Target: a bacterial GCN5 family acetyltransferase.

Target sequence: MKIRRATYEDLPDLLRLYGFLQSDDPVPDFRDAAVHRHWEAILRDPRLLYFVAEAEGKVASTCTLTLIPNLNRAMRPYGLIENVVTDPDFRQQGLATGVLHAALAQAWREGCYKVMLLTGSKKAETLRFYEKAGFLRGIKTGFIAYPE

Starting minibinder sequence: SEEENREVEVEIEATFEDPDGEEFEIALVFPARESELTEELFKEGKEEIMDIARPKIEKLGAKLVSIRFKVSR

Predicted structure:
Amino acid sequence: MKIRRATYEDLPDLLRLYGFLQSDDPVPDFRDAAVHRHWEAILRDPRLLYFVAEAEGKVASTCTLTLIPNLNRAMRPYGLIENVVTDPDFRQQGLATGVLHAALAQAWREGCYKVMLLTGSKKAETLRFYEKAGFLRGIKTGFIAYPE
Amino acid sequence: SEEENREVEVEIEATFEDPDGEEFEIALVFPARESELTEELFKEGKEEIMDIARPKIEKLGAKLVSIRFKVSR
């Protein structure tokens, strides 16, 4: 496997992977010029970091890391991880672990004093997976608001 | 404080072998500043690879055979 930062050419594979997330929202069409412009804007932003794992010639797992500037904690940033997904055909090969470790390592090199993530899963296996990846649960209470 | 502290691409690639002679590879590819190319960076990258490989080391008896480092400008 190879763990690396996403490139422009990864757009079709990323959109395919997002199709495995728990969402009824349609996946954007990679042939749409507006989708490509959006991806280019993401790649230009030094605080929006996309990680991928390649296995068997395919991009099979991904996560995103957002670096958030901060005035508190001696002006050290903090990180948020979202969109952790692995192709079902490539599960249990360490790919998700690989992208999470790479995201954490980059966050520490960027000077982050913490990295957070939220999961909608209540499955013990999922919670154990994140704990094994180095996350502590129950430290904070998560709140979500949606538009009407 | 270097005014031309360029970003470079670092690749760390490790090859493992299980007791049956089957090989597998783990590679990390990430950007770093030239000032960050220290022994500690490469040690941390090796440790990350070992953490990823740990289930196969523990369950299958896989062992590290080789590791190599590449910097691209």

Every effect reported here rests on a computed assessment of a predicted structure, and neither structures nor outcomes are measured.

## Step 1: positions 25, 28 and 52

E25Q+L28V+I52N makes predicted binding much weaker than for the starting design, which remains the reference. In that design, binder Glu25 pairs its backbone with target Met1, Leu28 rests against target Ile3, and the helix residue Ile52 covers target Met1 and Gly98. The variant cannot be placed reliably, perhaps because shortening one hydrophobic side chain and making another polar undermines this packing.

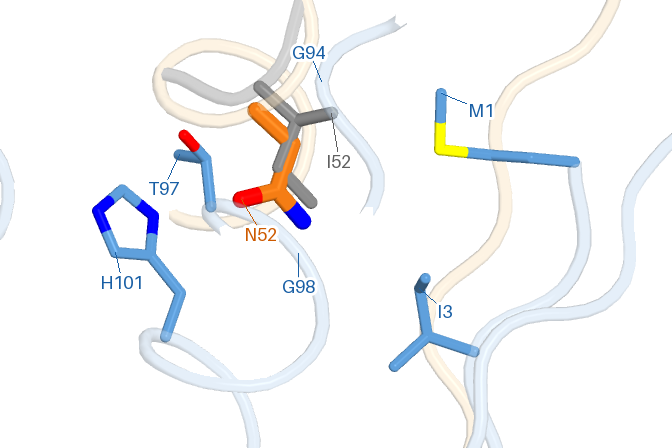
I52N, overlaid on the reference pose near target Met1, Ile3 and Gly98, with the old side chain gray, the new one orange and target residues blue. In every panel, a dashed line is a polar contact in that particular model; some don't hold up in repeat predictions, and the text doesn't count them.

## Step 2: positions 25 and 41

With E25D+L41A, computed binding goes down, and the reference stands. Binder Glu25 bonds to target Met1 through its backbone, while Leu41 only grazes target Arg109. The variant has no dependable pose, so the cause is uncertain, though aspartate generally suits a strand poorly and alanine removes hydrophobic bulk.

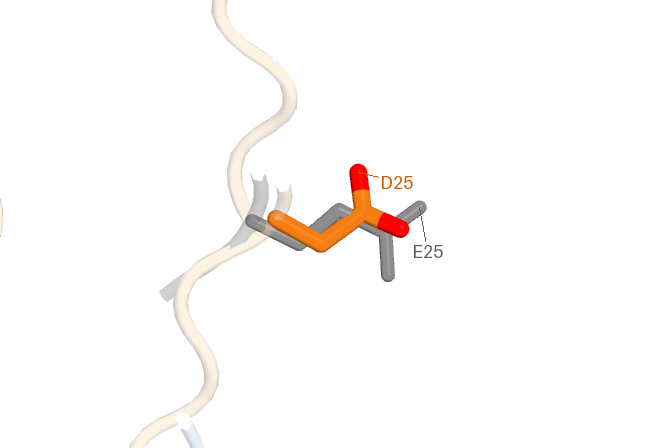
E25D, with no target residue near enough to be drawn.

## Step 3: positions 27 and 51

A27I+D51L is predicted to improve binding and becomes the reference. Like the alanine before it, binder Ile27 forms backbone hydrogen bonds with target Met1 and Ile3 and lies against target Lys2. Binder Leu51 takes over the aspartate's contact with target His101. The partners stay the same, so the gain may come from more nonpolar surface at either site, or from isoleucine's preference for strands.

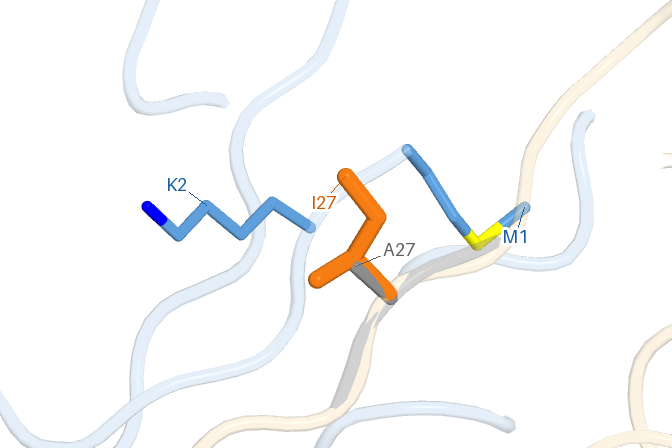
A27I beside target Met1 and Lys2.

## Step 4: positions 25, 27, 28 and 29

Predicted binding is greatly reduced by E25M+I27M+L28A+V29D, and the changes are dropped. In the reference, this stretch of the binder's second strand pairs with target Met1 and Ile3, while its side chains meet target Lys2, Ile3 and Arg4. No credible complex emerges for the variant. Losing the strand-favoring Ile27 and Val29 along with the bulk of Leu28 plausibly weakens the pairing.

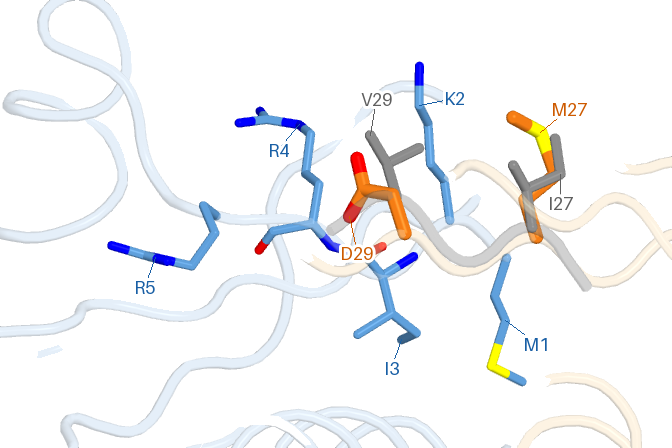
I27M and V29D, overlaid on the reference pose along target Met1 to Arg5.

## Step 5: positions 30 and 31

F30L+P31E gives weaker predicted binding, leaving the reference in place. Binder Leu30 still meets target Arg109, and Glu31 adds a salt bridge to the contact that proline makes with target Arg5. Binder Glu11 also gains a salt bridge to target Lys2, which binder Val29 no longer touches. The new charge pairs may not repay the loss of the aromatic ring or of proline's rigidity.

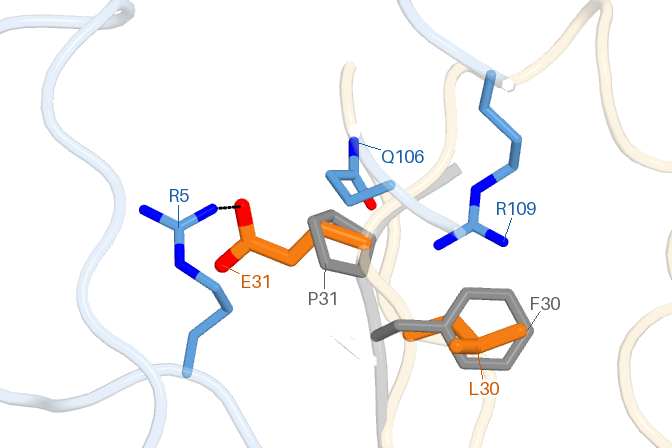
P31E and F30L with target Arg5, Gln106 and Arg109.

## Step 6: positions 27, 28, 36 and 51

After I27V+L28Y+E36L+L51T, predicted binding is essentially unchanged, and the reference is kept. Binder Val27 and Thr51 preserve their predecessors' contacts, while Leu36 loses a marginal one with target Arg109. Binder Tyr28 trades packing against target Ile3 for a hydrogen bond to Arg109, and binder Glu48 shifts from target His101 and Ala102 to Ala105 and Arg109. Gains and losses may cancel.

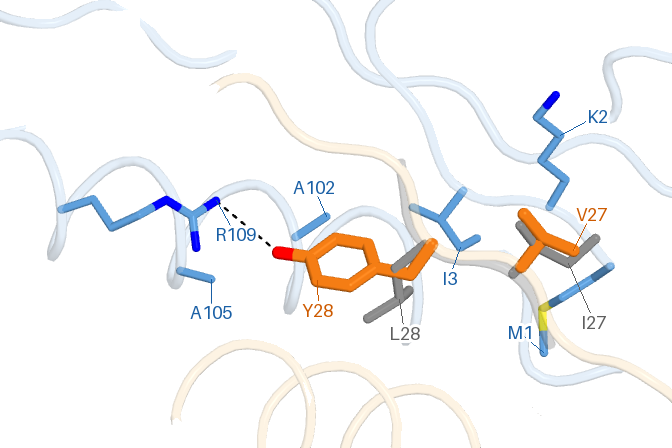
I27V and L28Y with target Met1, Lys2, Ile3 and Arg109.

## Step 7: positions 26, 27, 36 and 48

I26V+I27L+E36Y+E48H is predicted to impair binding and is not retained. Binder positions 26, 27 and 36 keep their contacts, and Ile52 gains one with target Thr97. Binder His48 stays against target His101 but lacks glutamate's hydrogen bond to the backbone of target Ala102. That loss could contribute, as could leucine's lower strand preference at position 27.

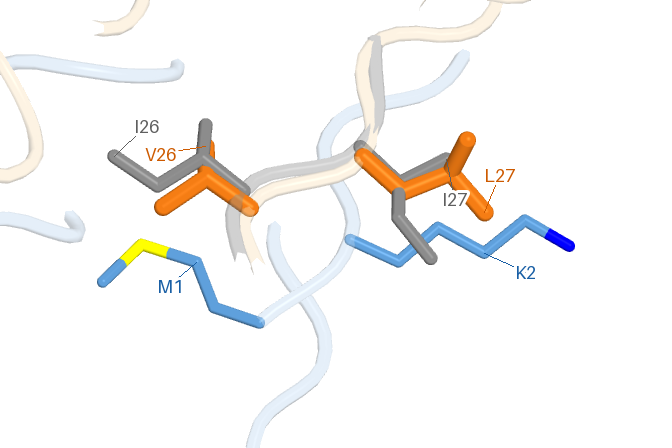
I27L and I26V next to target Met1 and Lys2.

## Step 8: positions 27, 30 and 41

Computed binding goes down sharply with I27F+F30E+L41W, so the reference holds. There, binder Ile27 lies against target Lys2, Phe30 leans on target Arg109, and Leu41 brushes the same arginine. The variant's placement is too uncertain to interpret. Large rings at 27 and 41 might crowd the interface or the fold, but no single change can be blamed.

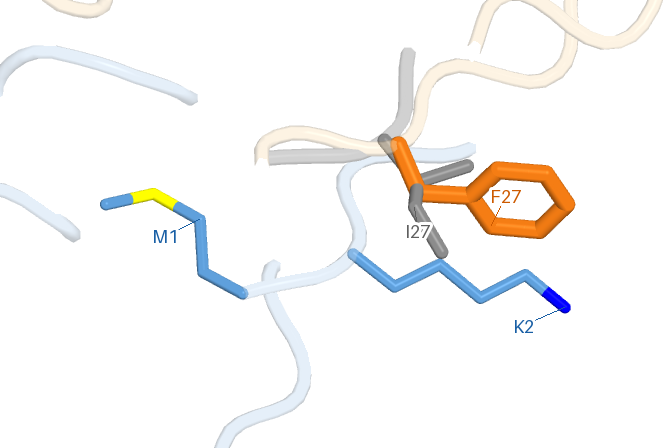
I27F with target Met1 and Lys2.

## Step 9: positions 28, 41, 48 and 51

L28I+L41A+E48D+L51K reduces predicted binding and is set aside. Binder Ile28 hardly reaches target Ile3, and Ala41 loses leucine's faint contact with target Arg109. The shorter Asp48 gives up target His101 and Ala102 for a light touch on Ala105, while binder Lys51 still meets His101. Looser packing is a reasonable explanation, even though binder Ile52 now reaches target Ile3.

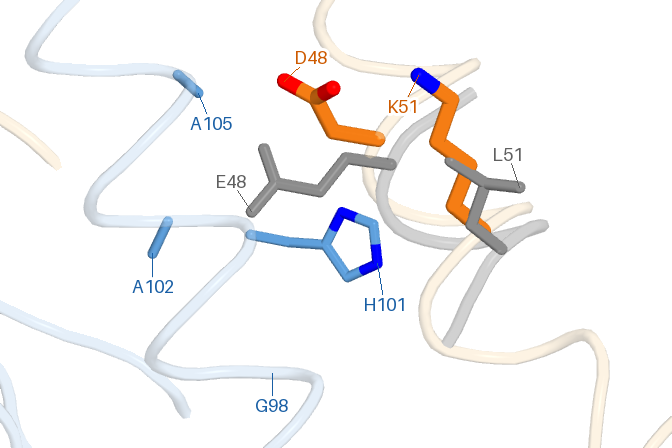
E48D and L51K facing target Gly98, His101, Ala102 and Ala105.

## Step 10: positions 26, 45 and 61

I26V+G45A+G61N leaves predicted binding about the same, and the reference stays. Binder Val26 sits against target Met1 as isoleucine does, and positions 45 and 61 have no lasting target contact before or after. Binder Ile52 gains target Ile3 while binder Val29 loses target Lys2, with no evident net effect.

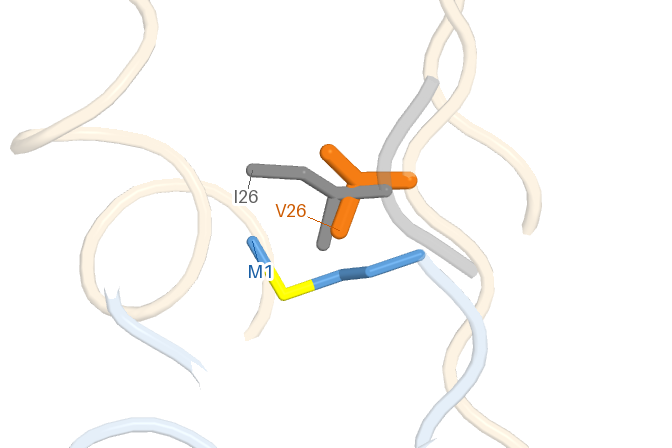
I26V beside target Met1.

## Step 11: positions 26 and 32

Predicted binding is stronger with I26V+A32V, the new reference. Binder Val26 keeps its contact with target Met1, and Val32 just reaches target Arg109, which alanine does not. Binder Glu48 leaves target His101 and Ala102 to lie against Ala105 and form a salt bridge with Arg109, and binder Ile52 adds target Ile3. Comparison with step 10 points toward A32V without isolating it. The Glu48 shift also appears in step 6, so it does not guarantee a gain.

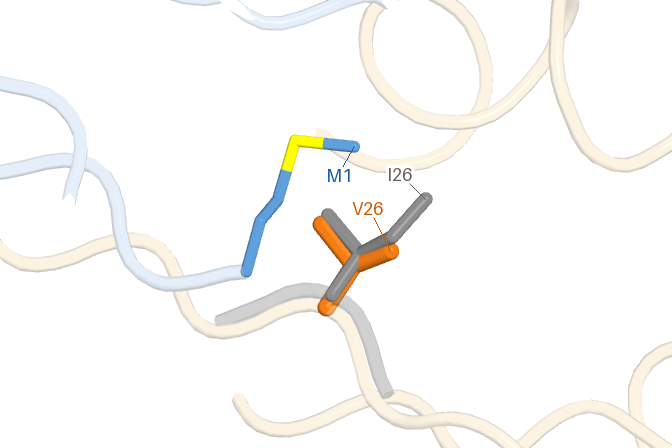
I26V and the neighboring target Met1.

## Step 12: positions 34 and 56

With E34V+K56Q, computed binding is roughly level, and neither change is kept. Binder position 34, in a loop, makes no stable target contact with either side chain. In the binder helix, Gln56 gains a contact with target Met1 that lysine lacks, but this brings no apparent benefit.

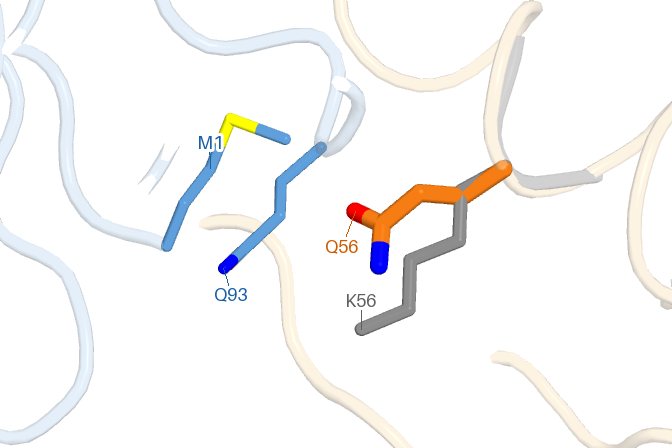
K56Q near target Met1 and Gln93.

## Step 13: positions 23, 48 and 56

Computed binding goes up with E23T+E48L+K56Q, and all three changes enter the reference. Binder Leu48 gives up glutamate's salt bridge to target Arg109 and fits against both His101 and Ala105 on the target helix. Binder Gln56 again meets target Met1, and position 23 stays out of contact. Since K56Q brings no gain alongside E34V, nonpolar packing by Leu48 is the likeliest cause, although it is not tested alone.

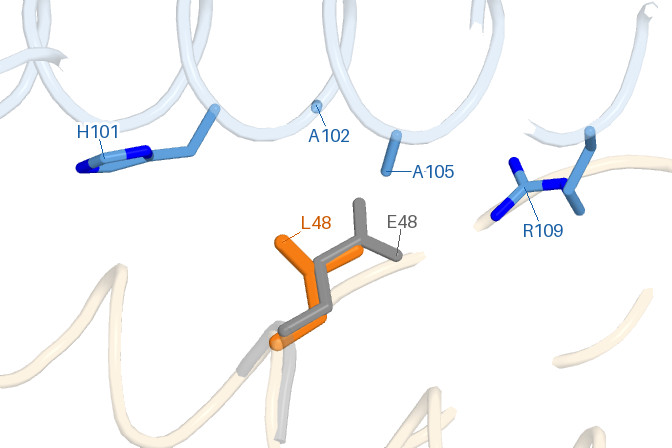
E48L among target His101, Ala102, Ala105 and Arg109.

## Step 14: positions 30, 41, 45 and 57

F30E+L41Y+G45A+I57V improves predicted binding and becomes the reference. Binder Glu30 replaces phenylalanine's packing against target Arg109 with a salt bridge, and binder Arg33 gains one with target Glu110. Binder Tyr41 only skims Arg109, Ala45 and Val57 make no steady contact, and Val26 loses target Met1. Complementary charges may explain the gain. F30E is also part of the large loss in step 8, which suggests that the accompanying changes matter.

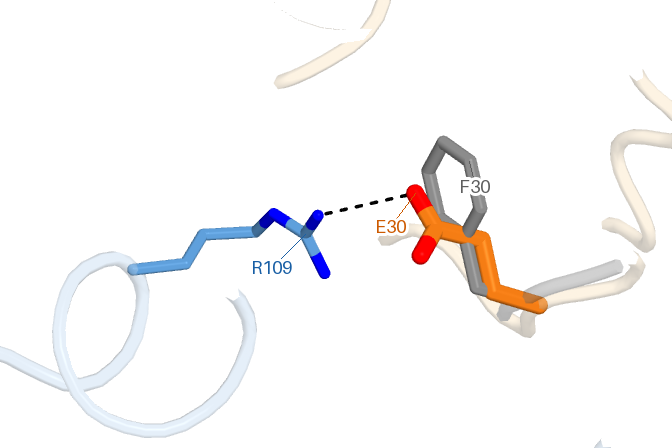
F30E beside target Arg109.

## Step 15: positions 30, 33, 36 and 48

E30K+R33Y+E36V+L48F is predicted to impair binding severely, and the reference is retained. The changes remove the binder's salt-bridge partners for target Arg109 and Glu110 and enlarge the side chain that fits against target His101 and Ala105. The variant yields no trustworthy pose. Repulsion between binder Lys30 and target Arg109 is a possible cause, as is crowding by binder Phe48.

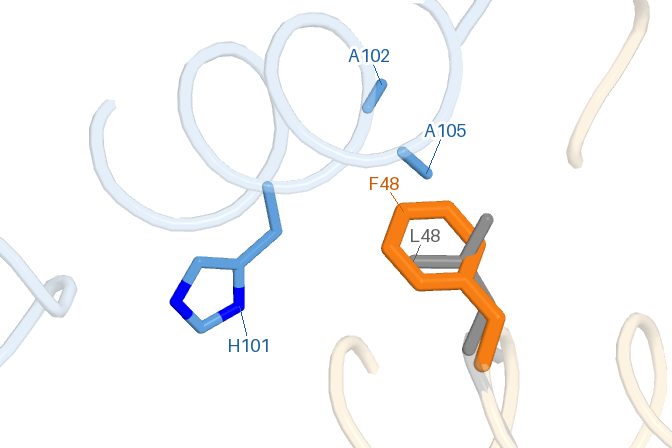
L48F with target His101, Ala102 and Ala105.

## Step 16: positions 12 and 68

Predicted binding is effectively unchanged by I12A+R68K, which is not adopted. These positions lie on the binder's first and third strands and have no persistent target contact in either form. Binder Val29 picks up target Arg4 and binder Ile52 picks up target Ile3, without a discernible gain.

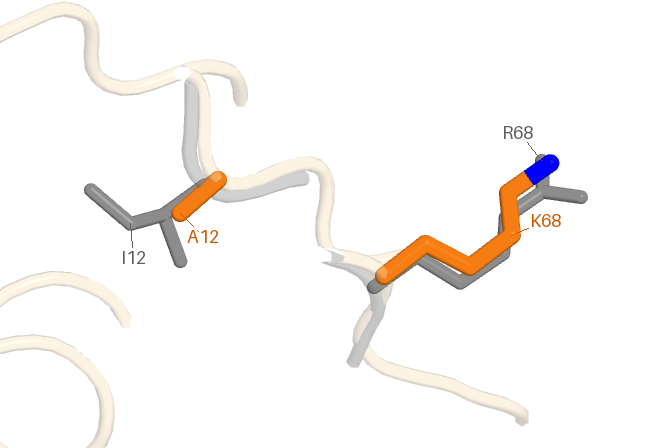
I12A and R68K, with no target residue close enough to appear.

## The final design

The best design overall comes from step 14, with much stronger predicted binding than the start. It carries E23T+I26V+A27I+F30E+A32V+L41Y+G45A+E48L+D51L+K56Q+I57V.

Final sequence: SEEENREVEVEIEATFEDPDGETFEVILVEPVRESELTEEYFKEAKELIMLIARPQVEKLGAKLVSIRFKVSR

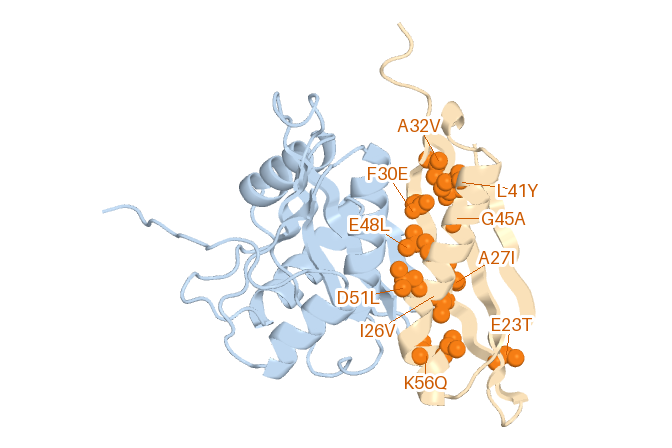
The whole final complex, with the target pale blue, the binder pale orange and side chains that differ from the start as orange spheres.

## What the predictions favor

The predictions favor a binder strand that pairs with the target's N-terminal strand, through backbone hydrogen bonds from binder positions 25, 27 and 29 to target Met1 and Ile3. Branched hydrophobic side chains suit its center: Ile27 against target Lys2, Leu28 against target Ile3, and valine at 29. Further along, binder Pro31 rests on target Arg5.

Against the target helix, they favor aliphatic side chains, with binder Leu48 on target His101 and Ala105, Leu51 on target His101, and Ile52 on target Gly98. Binder Pro55 extends this surface to target Gly94. At the charged end of that helix, the preferred arrangement pairs binder Glu30 with target Arg109 and binder Arg33 with target Glu110.

What to avoid is inferred from combined changes, so each item is tentative. Predicted binding is weaker in variants that put aspartate at binder position 25 or 29, shrink Leu28, make position 52 polar, place large rings at 27 or 48, or set lysine at 30 opposite target Arg109. An added salt bridge does not ensure a gain, and the predictions favor charge pairing where the strand and the hydrophobic packing remain intact.